The target is a helix-turn-helix type 11 domain-containing protein, and the binder is an antibody Fv modelled against a site made of helices and neighbouring loops.

Target sequence: MNIVDYIPVGYQNAVTRKQLCILTGLSDRKVRDLIADARRETPIINQQDSKGYYIPDTGSIIDMCALRRYVKQEEHRLKSIGWSLKAARRAAGDE

Starting binder: VH: EVKLVESGGDLVKPGGSLKLSCAASGFTFSDYDMSWVRQTPDKRLEWVATISISGGSTYYPDSVKGRFTISRDNAKNTLYLQMSSLKSEDTAMYYCARNQFPGMEDMRYWGQGTTVTVSS VL: DIELTQSPSSLTVTAGEKVTMSCKSSQSLFNSEFDKNFLTWYQQKPGQPPKLLIYWASARLSGVPDRFTGSGSGRDFTLTISSVQAEDLAVYYCQNTLNNRVTFGAGTKLELK

Numbering runs sequentially along each chain. Initially, heavy-chain CDR-H3 meets target Y6 and L23, while light-chain CDR-L1 and CDR-L2 cover target P8, N13 to V15, Q19, I22, L23 and D57. All structures and shifts in binding here are computed, not measured. Each candidate modifies the baseline, the best design so far.

## Candidate 1

Heavy-chain Q100 grazes target Y6, while heavy-chain P102 and M104 rest against target L23. Would you expect Q100->M, P102->H and M104->F, all in CDR-H3, to destabilise the complex?

Result: No, it is predicted to be stabilised. Heavy-chain H102 forms a backbone-to-backbone hydrogen bond with target L23 and lies against target G25. Heavy-chain F104 keeps the leucine contact, and heavy-chain M100 brushes target D5 and Y6. Light-chain S58 loses its backbone hydrogen bond to target N13. A better fit around the leucine may explain the gain, though no change is isolated. All three enter the baseline.

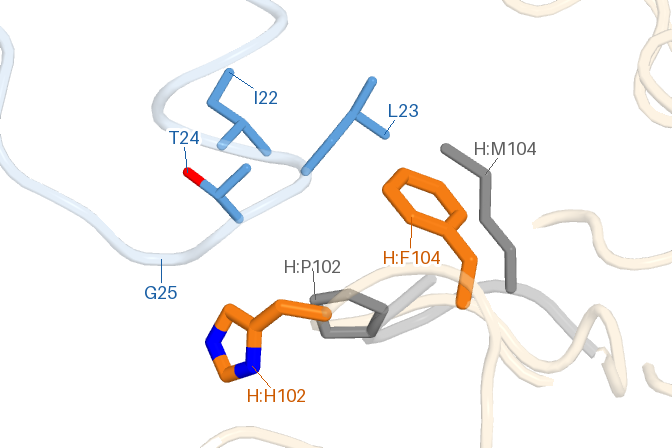
Heavy-chain P102->H and M104->F beside target I22 to G25, with old side chains gray, new ones orange and target residues blue. In every panel, a dashed line is a polar contact in that particular model; the text counts only contacts that most of the models share.

## Candidate 2

Heavy-chain Y32 and M100 lightly touch target Y6, and heavy-chain F101 sits against target Y6 and L23. After Y32->W, M100->A and F101->Y, does the binder bind more or less avidly?

Result: Far less avidly, by prediction. No reliable bound structure emerges, so the cause is uncertain, though two enlarged aromatics might crowd target Y6.

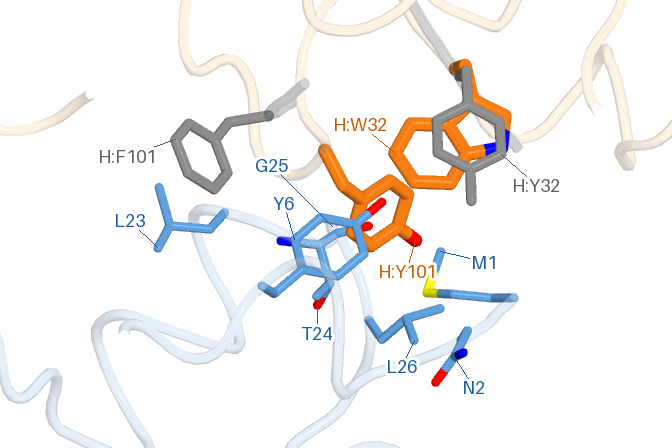
Heavy-chain F101->Y and Y32->W, overlaid on the earlier pose, near target Y6 and L23.

## Candidate 3

Heavy-chain D31 contacts target M1, heavy-chain Y32 skims target Y6, and light-chain framework residue Y55 just reaches target P8. Does the variant with D31->E, Y32->E and Y55->I represent an improvement in binding?

Result: No, a predicted regression, with no dependable pose. Losing two peripheral aromatic rings may matter, but there are no contacts to confirm this.

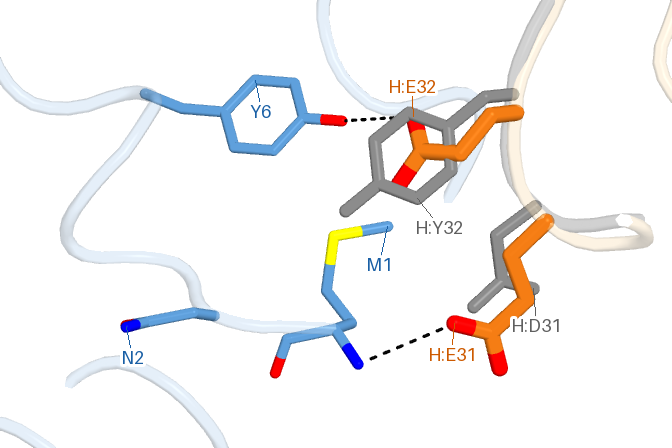
Heavy-chain Y32->E and D31->E near target M1, N2 and Y6.

## Candidate 4

The ring of heavy-chain F104 leans on target L23. Would you expect F104->S to destabilise the complex?

Result: Yes, severe destabilisation is predicted, and the binder cannot be placed reliably. Small, polar serine probably cannot cover the leucine as a large nonpolar side chain does.

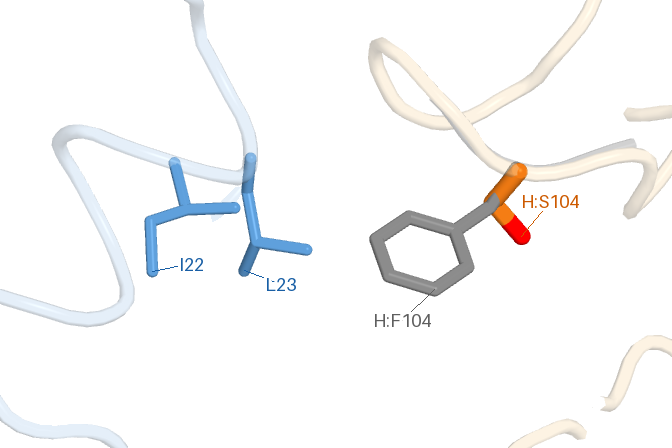
Heavy-chain F104->S beside target I22 and L23.

## Candidate 5

Heavy-chain H102 engages target L23 and G25, while heavy-chain Y32 and light-chain Y55 graze target Y6 and P8 respectively. After Y32->S, H102->Y and Y55->R, is binding more or less avid?

Result: Much less avid, the prediction suggests, and the pose is unresolved. A larger ring may fit poorly against target G25, although either accompanying change could be responsible.

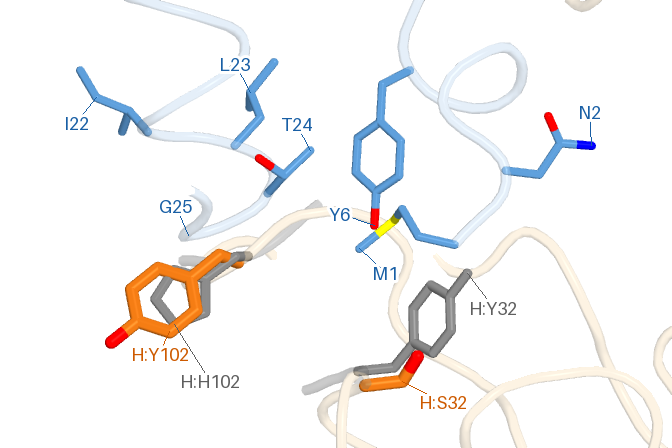
Heavy-chain H102->Y and Y32->S near target Y6, L23 and G25.

## Candidate 6

Heavy-chain F101 spans target Y6 and L23. Is the F101->S variant an improvement in binding?

Result: No, a large predicted regression, without a trustworthy pose. The phenyl ring probably joins the target's tyrosine and leucine into one hydrophobic cluster, which serine is too short and polar to do.

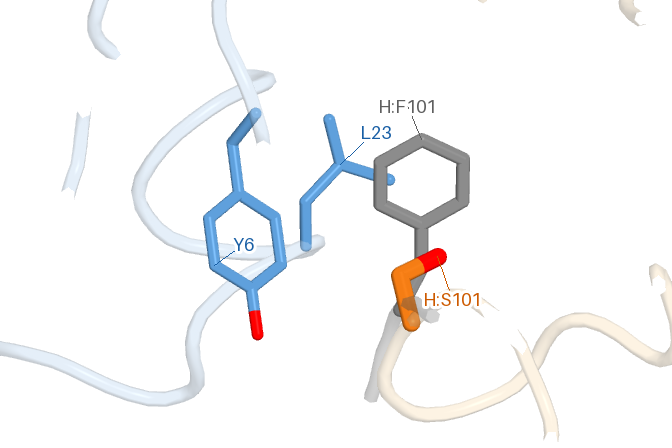
Heavy-chain F101->S with target Y6 and L23.

## Candidate 7

Heavy-chain M100 makes only glancing contact with target D5 and Y6. Would you expect M100->F to destabilise the complex?

Result: Yes, the modelled complex is less stable. Yet heavy-chain F100 presses against both residues, and its backbone hydrogen-bonds to target Y6. These added contacts do not explain the loss; perhaps the rigid ring strains the loop or screens target D5 from water.

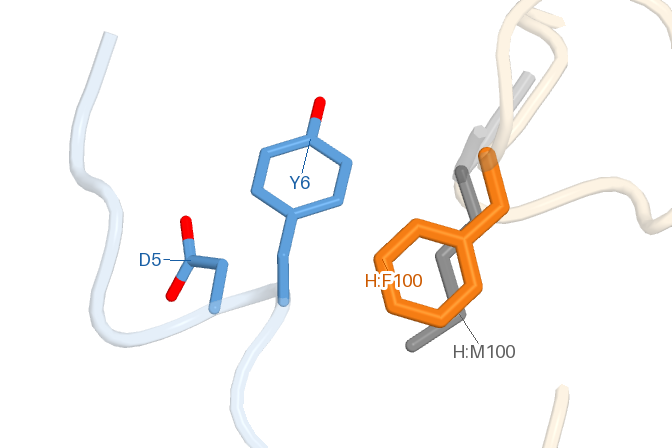
Heavy-chain M100->F beside target D5 and Y6.

## Candidate 8

Heavy-chain Y32 brushes target Y6, light-chain Y55 brushes target P8, and light-chain R60 now only just reaches target V9 and D57. After Y32->W, Y55->P and R60->P, does the binder hold on more or less avidly?

Result: Far less avidly, it is predicted, with no settled pose. Proline restricts the backbone and removes its hydrogen-bond donor, so these two may distort the region around CDR-L2. The tryptophan could also contribute.

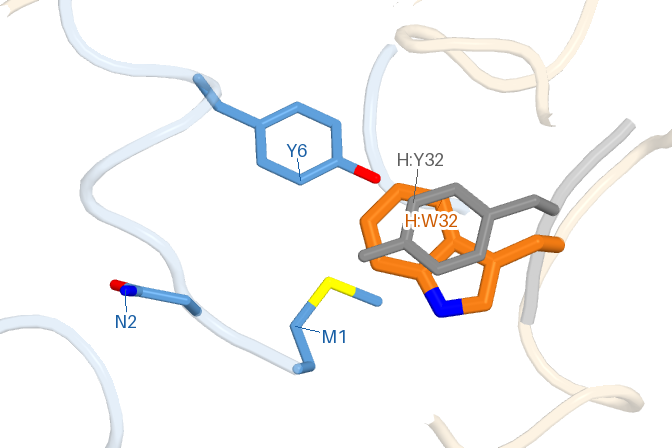
Heavy-chain Y32->W near target M1, N2 and Y6.

## Candidate 9

Heavy-chain H102 meets target L23 and G25, light-chain F34 covers target Q19, I22 and L23, and light-chain R60 skims target V9 and D57. Do H102->F, F34->V and R60->H together improve binding?

Result: No, they give a large computed regression and no reliable placement. Disturbing two neighbours of target L23 at once is a plausible cause.

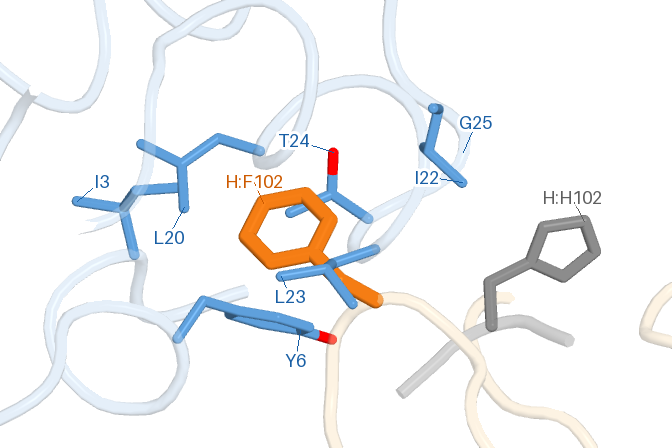
Heavy-chain H102->F, overlaid on the earlier pose, near target L23, T24 and G25.

## Candidate 10

Light-chain F34 lies on target Q19, I22 and L23, while heavy-chain Y32 and light-chain D35 graze target Y6 and K51 respectively. Would you expect Y32->E, F34->W and D35->P to destabilise the complex?

Result: No, predicted stability stays about the same, and the baseline stands. Light-chain W34 covers the same patch and makes a backbone hydrogen bond to target Q19, while light-chain E33 loses its own. Light-chain P35 brushes target Q19, heavy-chain E32 brushes target Y6, and heavy-chain H102 gains packing and a hydrogen bond with target T24. Gains and losses may cancel.

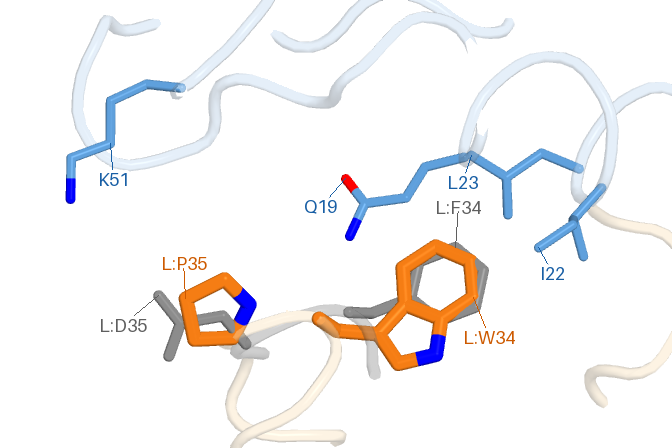
Light-chain F34->W and D35->P with target Q19, I22, L23 and K51.

## Candidate 11

Heavy-chain Y32 skims target Y6, heavy-chain H102 engages target L23 and G25, and the backbone of light-chain E33 hydrogen-bonds to target Q19. After Y32->M, H102->Q and E33->V, is binding more or less avid?

Result: Much less avid, by prediction, with the pose uncertain. Every candidate replacing heavy-chain H102 so far fares badly, suggesting that its compact polar ring fits well, but other changes always accompany the replacement.

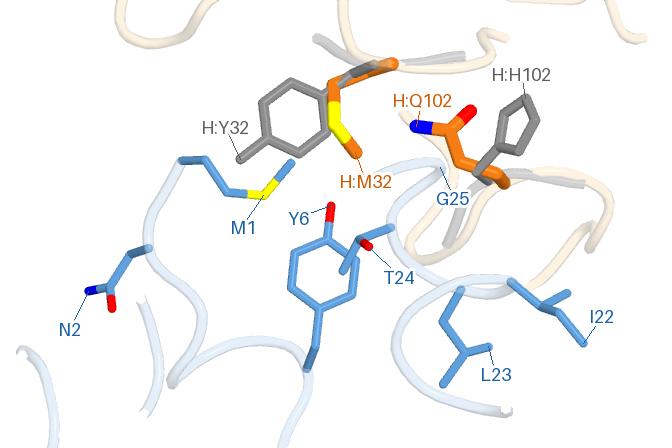
Heavy-chain H102->Q and Y32->M near target Y6, L23 and G25.

## Candidate 12

Heavy-chain F101 nestles against target Y6 and L23. Does F101->Y, which adds a hydroxyl, represent an improvement in binding?

Result: No, a predicted regression. Heavy-chain Y101 keeps both contacts, and heavy-chain Y32 settles against target Y6, so the contacts offer no explanation. The hydroxyl may be costly to bury in these largely nonpolar surroundings.

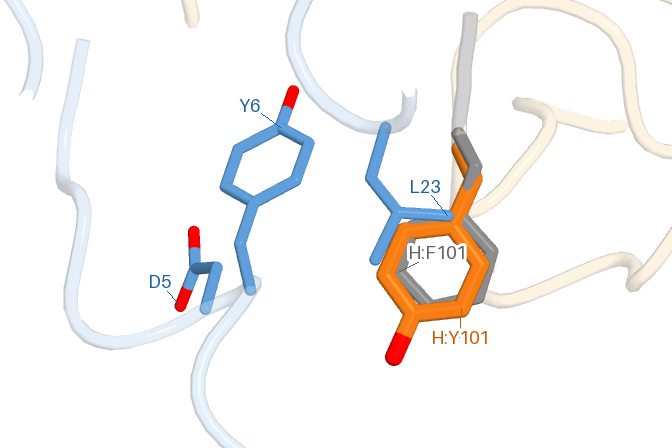
Heavy-chain F101->Y beside target D5, Y6 and L23.

## Candidate 13

Heavy-chain Y32 grazes target Y6, light-chain F34 covers target Q19, I22 and L23, and light-chain A59 sits against target N13. Would you expect Y32->F, F34->W and A59->E to destabilise the complex?

Result: Yes, strong destabilisation is predicted, with no dependable pose. Because candidate 10 accommodates the same tryptophan, suspicion falls more on the other changes, particularly the long, charged glutamate beside target N13.

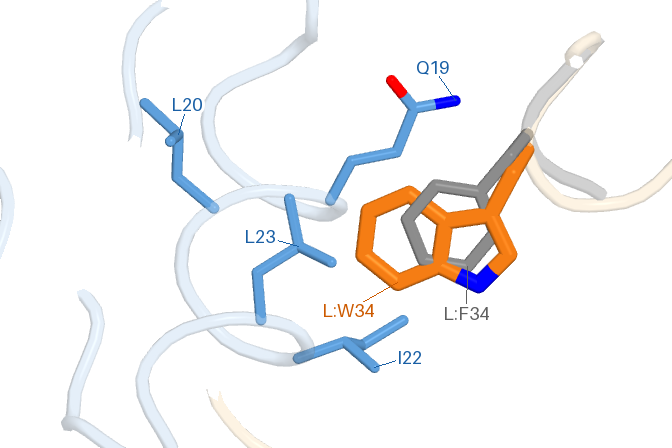
Light-chain F34->W, overlaid on the earlier pose, near target Q19, I22 and L23.

## Candidate 14

Light-chain N100, in CDR-L3, has no persistent contact with the target. After N100->K, does the binder bind more or less avidly?

Result: More avidly, the prediction indicates, and the change joins the baseline. The lysine makes no lasting contact either, so the interface does not explain the gain. An effect on loop shape or long-range electrostatics is possible.

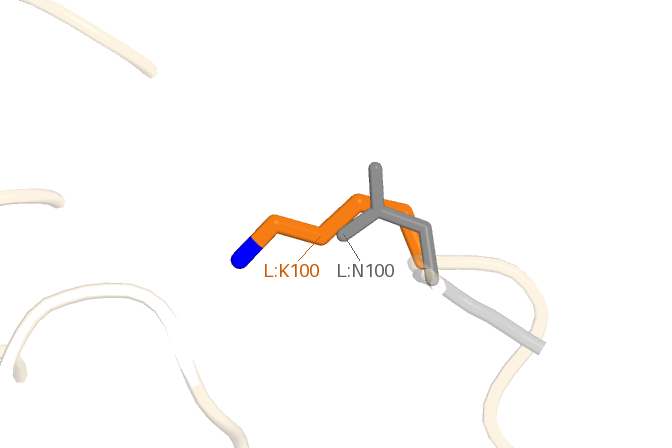
Light-chain N100->K, with no target residue close enough to draw.

## Candidate 15

Heavy-chain Y32 brushes target D5 and Y6, heavy-chain F101 bridges target Y6 and L23, and light-chain F34 rests on target Q19, I22 and L23. Does combining Y32->F, F101->L and F34->L improve binding?

Result: No, a large regression is predicted. Heavy-chain L101 reaches target Y6 but not L23, heavy-chain H102 loses its backbone bond to that leucine, and heavy-chain F32 has no stable contact. Light-chain L34 retains its patch while nearby hydrogen bonds rearrange. A loosened CDR-H3 grip on target L23 is the likeliest explanation.

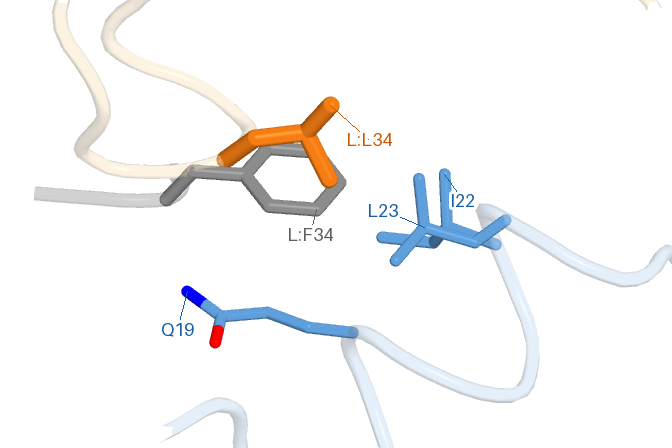
Light-chain F34->L beside target Q19, I22 and L23.

## Candidate 16

Heavy-chain D31 hydrogen-bonds to the backbone of target M1, light-chain F34 covers target Q19, I22 and L23, and light-chain S58 hydrogen-bonds to target N13. Would you expect D31->G, F34->L and S58->D to destabilise the complex?

Result: No, computed stability is about unchanged, so the baseline remains. Light-chain L34 keeps the packing and adds a backbone hydrogen bond to target Q19. Heavy-chain G31 bonds through its backbone to target Y6, and heavy-chain Y32 engages target D5 and Y6. These gains may offset light-chain D58 only grazing target N13 and light-chain K36 releasing target N13 and A14.

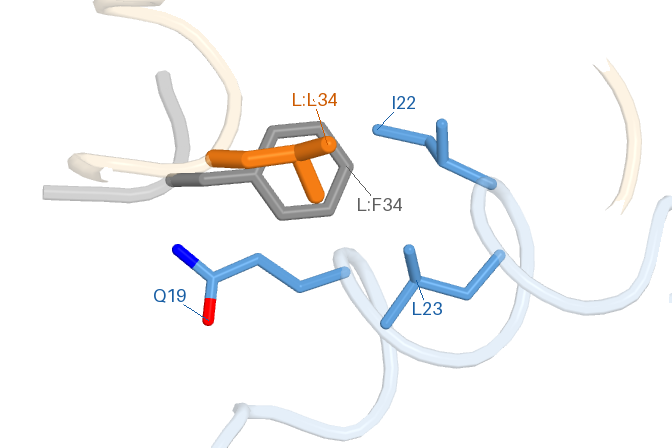
Light-chain F34->L with target Q19, I22 and L23.

## Candidate 17

Light-chain A59 lies against target N13. After A59->Y, is binding more or less avid?

Result: Far less avid, according to the prediction. The tyrosine keeps that contact and adds a hydrogen bond, but light-chain K36 loses its packing with target N13, as does light-chain W56 with target P8. The bulky ring probably wedges its neighbours away.

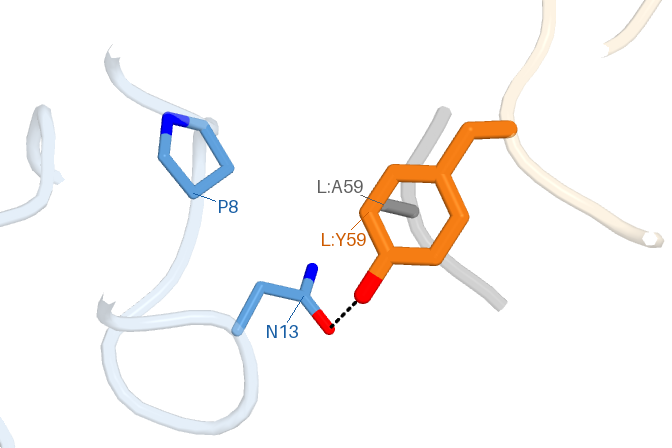
Light-chain A59->Y near target P8 and N13.

## Candidate 18

Heavy-chain G56 and light-chain N37 make no sustained target contact, while light-chain S58 hydrogen-bonds to target N13. Does the variant with G56->S, N37->H and S58->R represent an improvement in binding?

Result: Yes, a predicted improvement, and all three changes are kept. Heavy-chain S56 and light-chain H37 still lack lasting contacts, light-chain R58 only brushes target Q12 and N13, and light-chain E33 gains packing against target I22. The contacts explain little; a subtle shift of CDR-L1 is possible, but no single change can be credited.

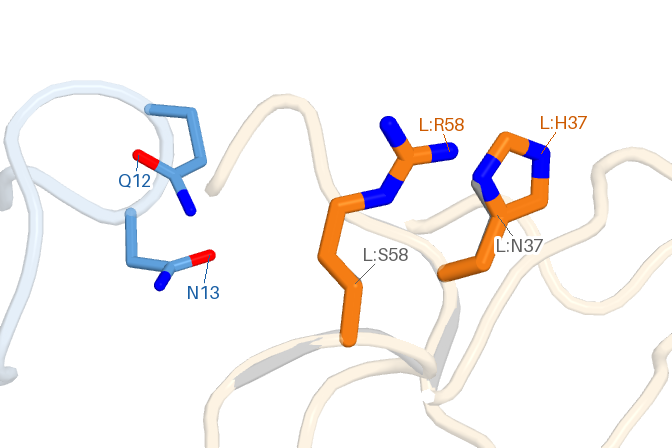
Light-chain S58->R and N37->H near target Q12 and N13.

## What the target favors

Candidate 18 is the best design overall and is predicted to bind far better than the start. It carries heavy-chain G56->S, Q100->M, P102->H and M104->F, with light-chain N37->H, S58->R and N100->K.

Final binder: VH: EVKLVESGGDLVKPGGSLKLSCAASGFTFSDYDMSWVRQTPDKRLEWVATISISGSSTYYPDSVKGRFTISRDNAKNTLYLQMSSLKSEDTAMYYCARNMFHGFEDMRYWGQGTTVTVSS VL: DIELTQSPSSLTVTAGEKVTMSCKSSQSLFNSEFDKHFLTWYQQKPGQPPKLLIYWARARLSGVPDRFTGSGSGRDFTLTISSVQAEDLAVYYCQNTLNKRVTFGAGTKLELK

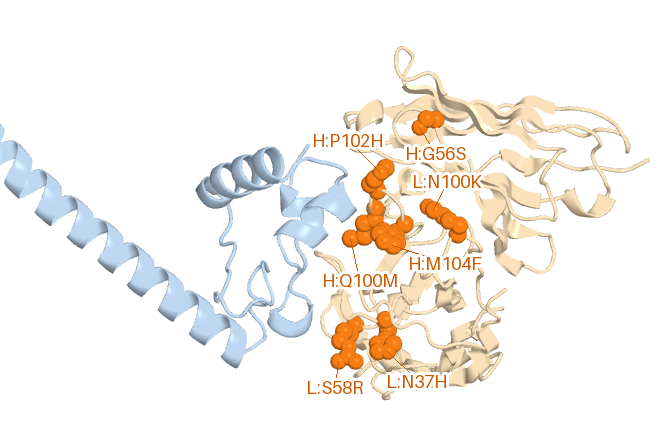
The final complex, with the target pale blue, the binder pale orange and side chains that differ from the start as orange spheres.

The predictions favor a hydrophobic enclosure of target L23, built from heavy-chain F101 and F104 and light-chain F34 and W56. Heavy-chain 101 does best as phenylalanine, reaching target Y6 too, and heavy-chain 104 appears to need nonpolar bulk. Histidine is favored at heavy-chain 102, bonding through its backbone beside target G25, although it is never tested alone. Light-chain 34 seems more permissive, since leucine and tryptophan can each cover target Q19, I22 and L23.

Around this core, the modelled interface pairs light-chain E33 with target K18 in a salt bridge, sets light-chain K36 against target N13 and A14, and favors a small residue at light-chain 59. The predictions argue against serine at heavy-chain 101 or 104, tyrosine at heavy-chain 101, phenylalanine at heavy-chain 100 and bulk at light-chain 59, even where such a change adds contacts.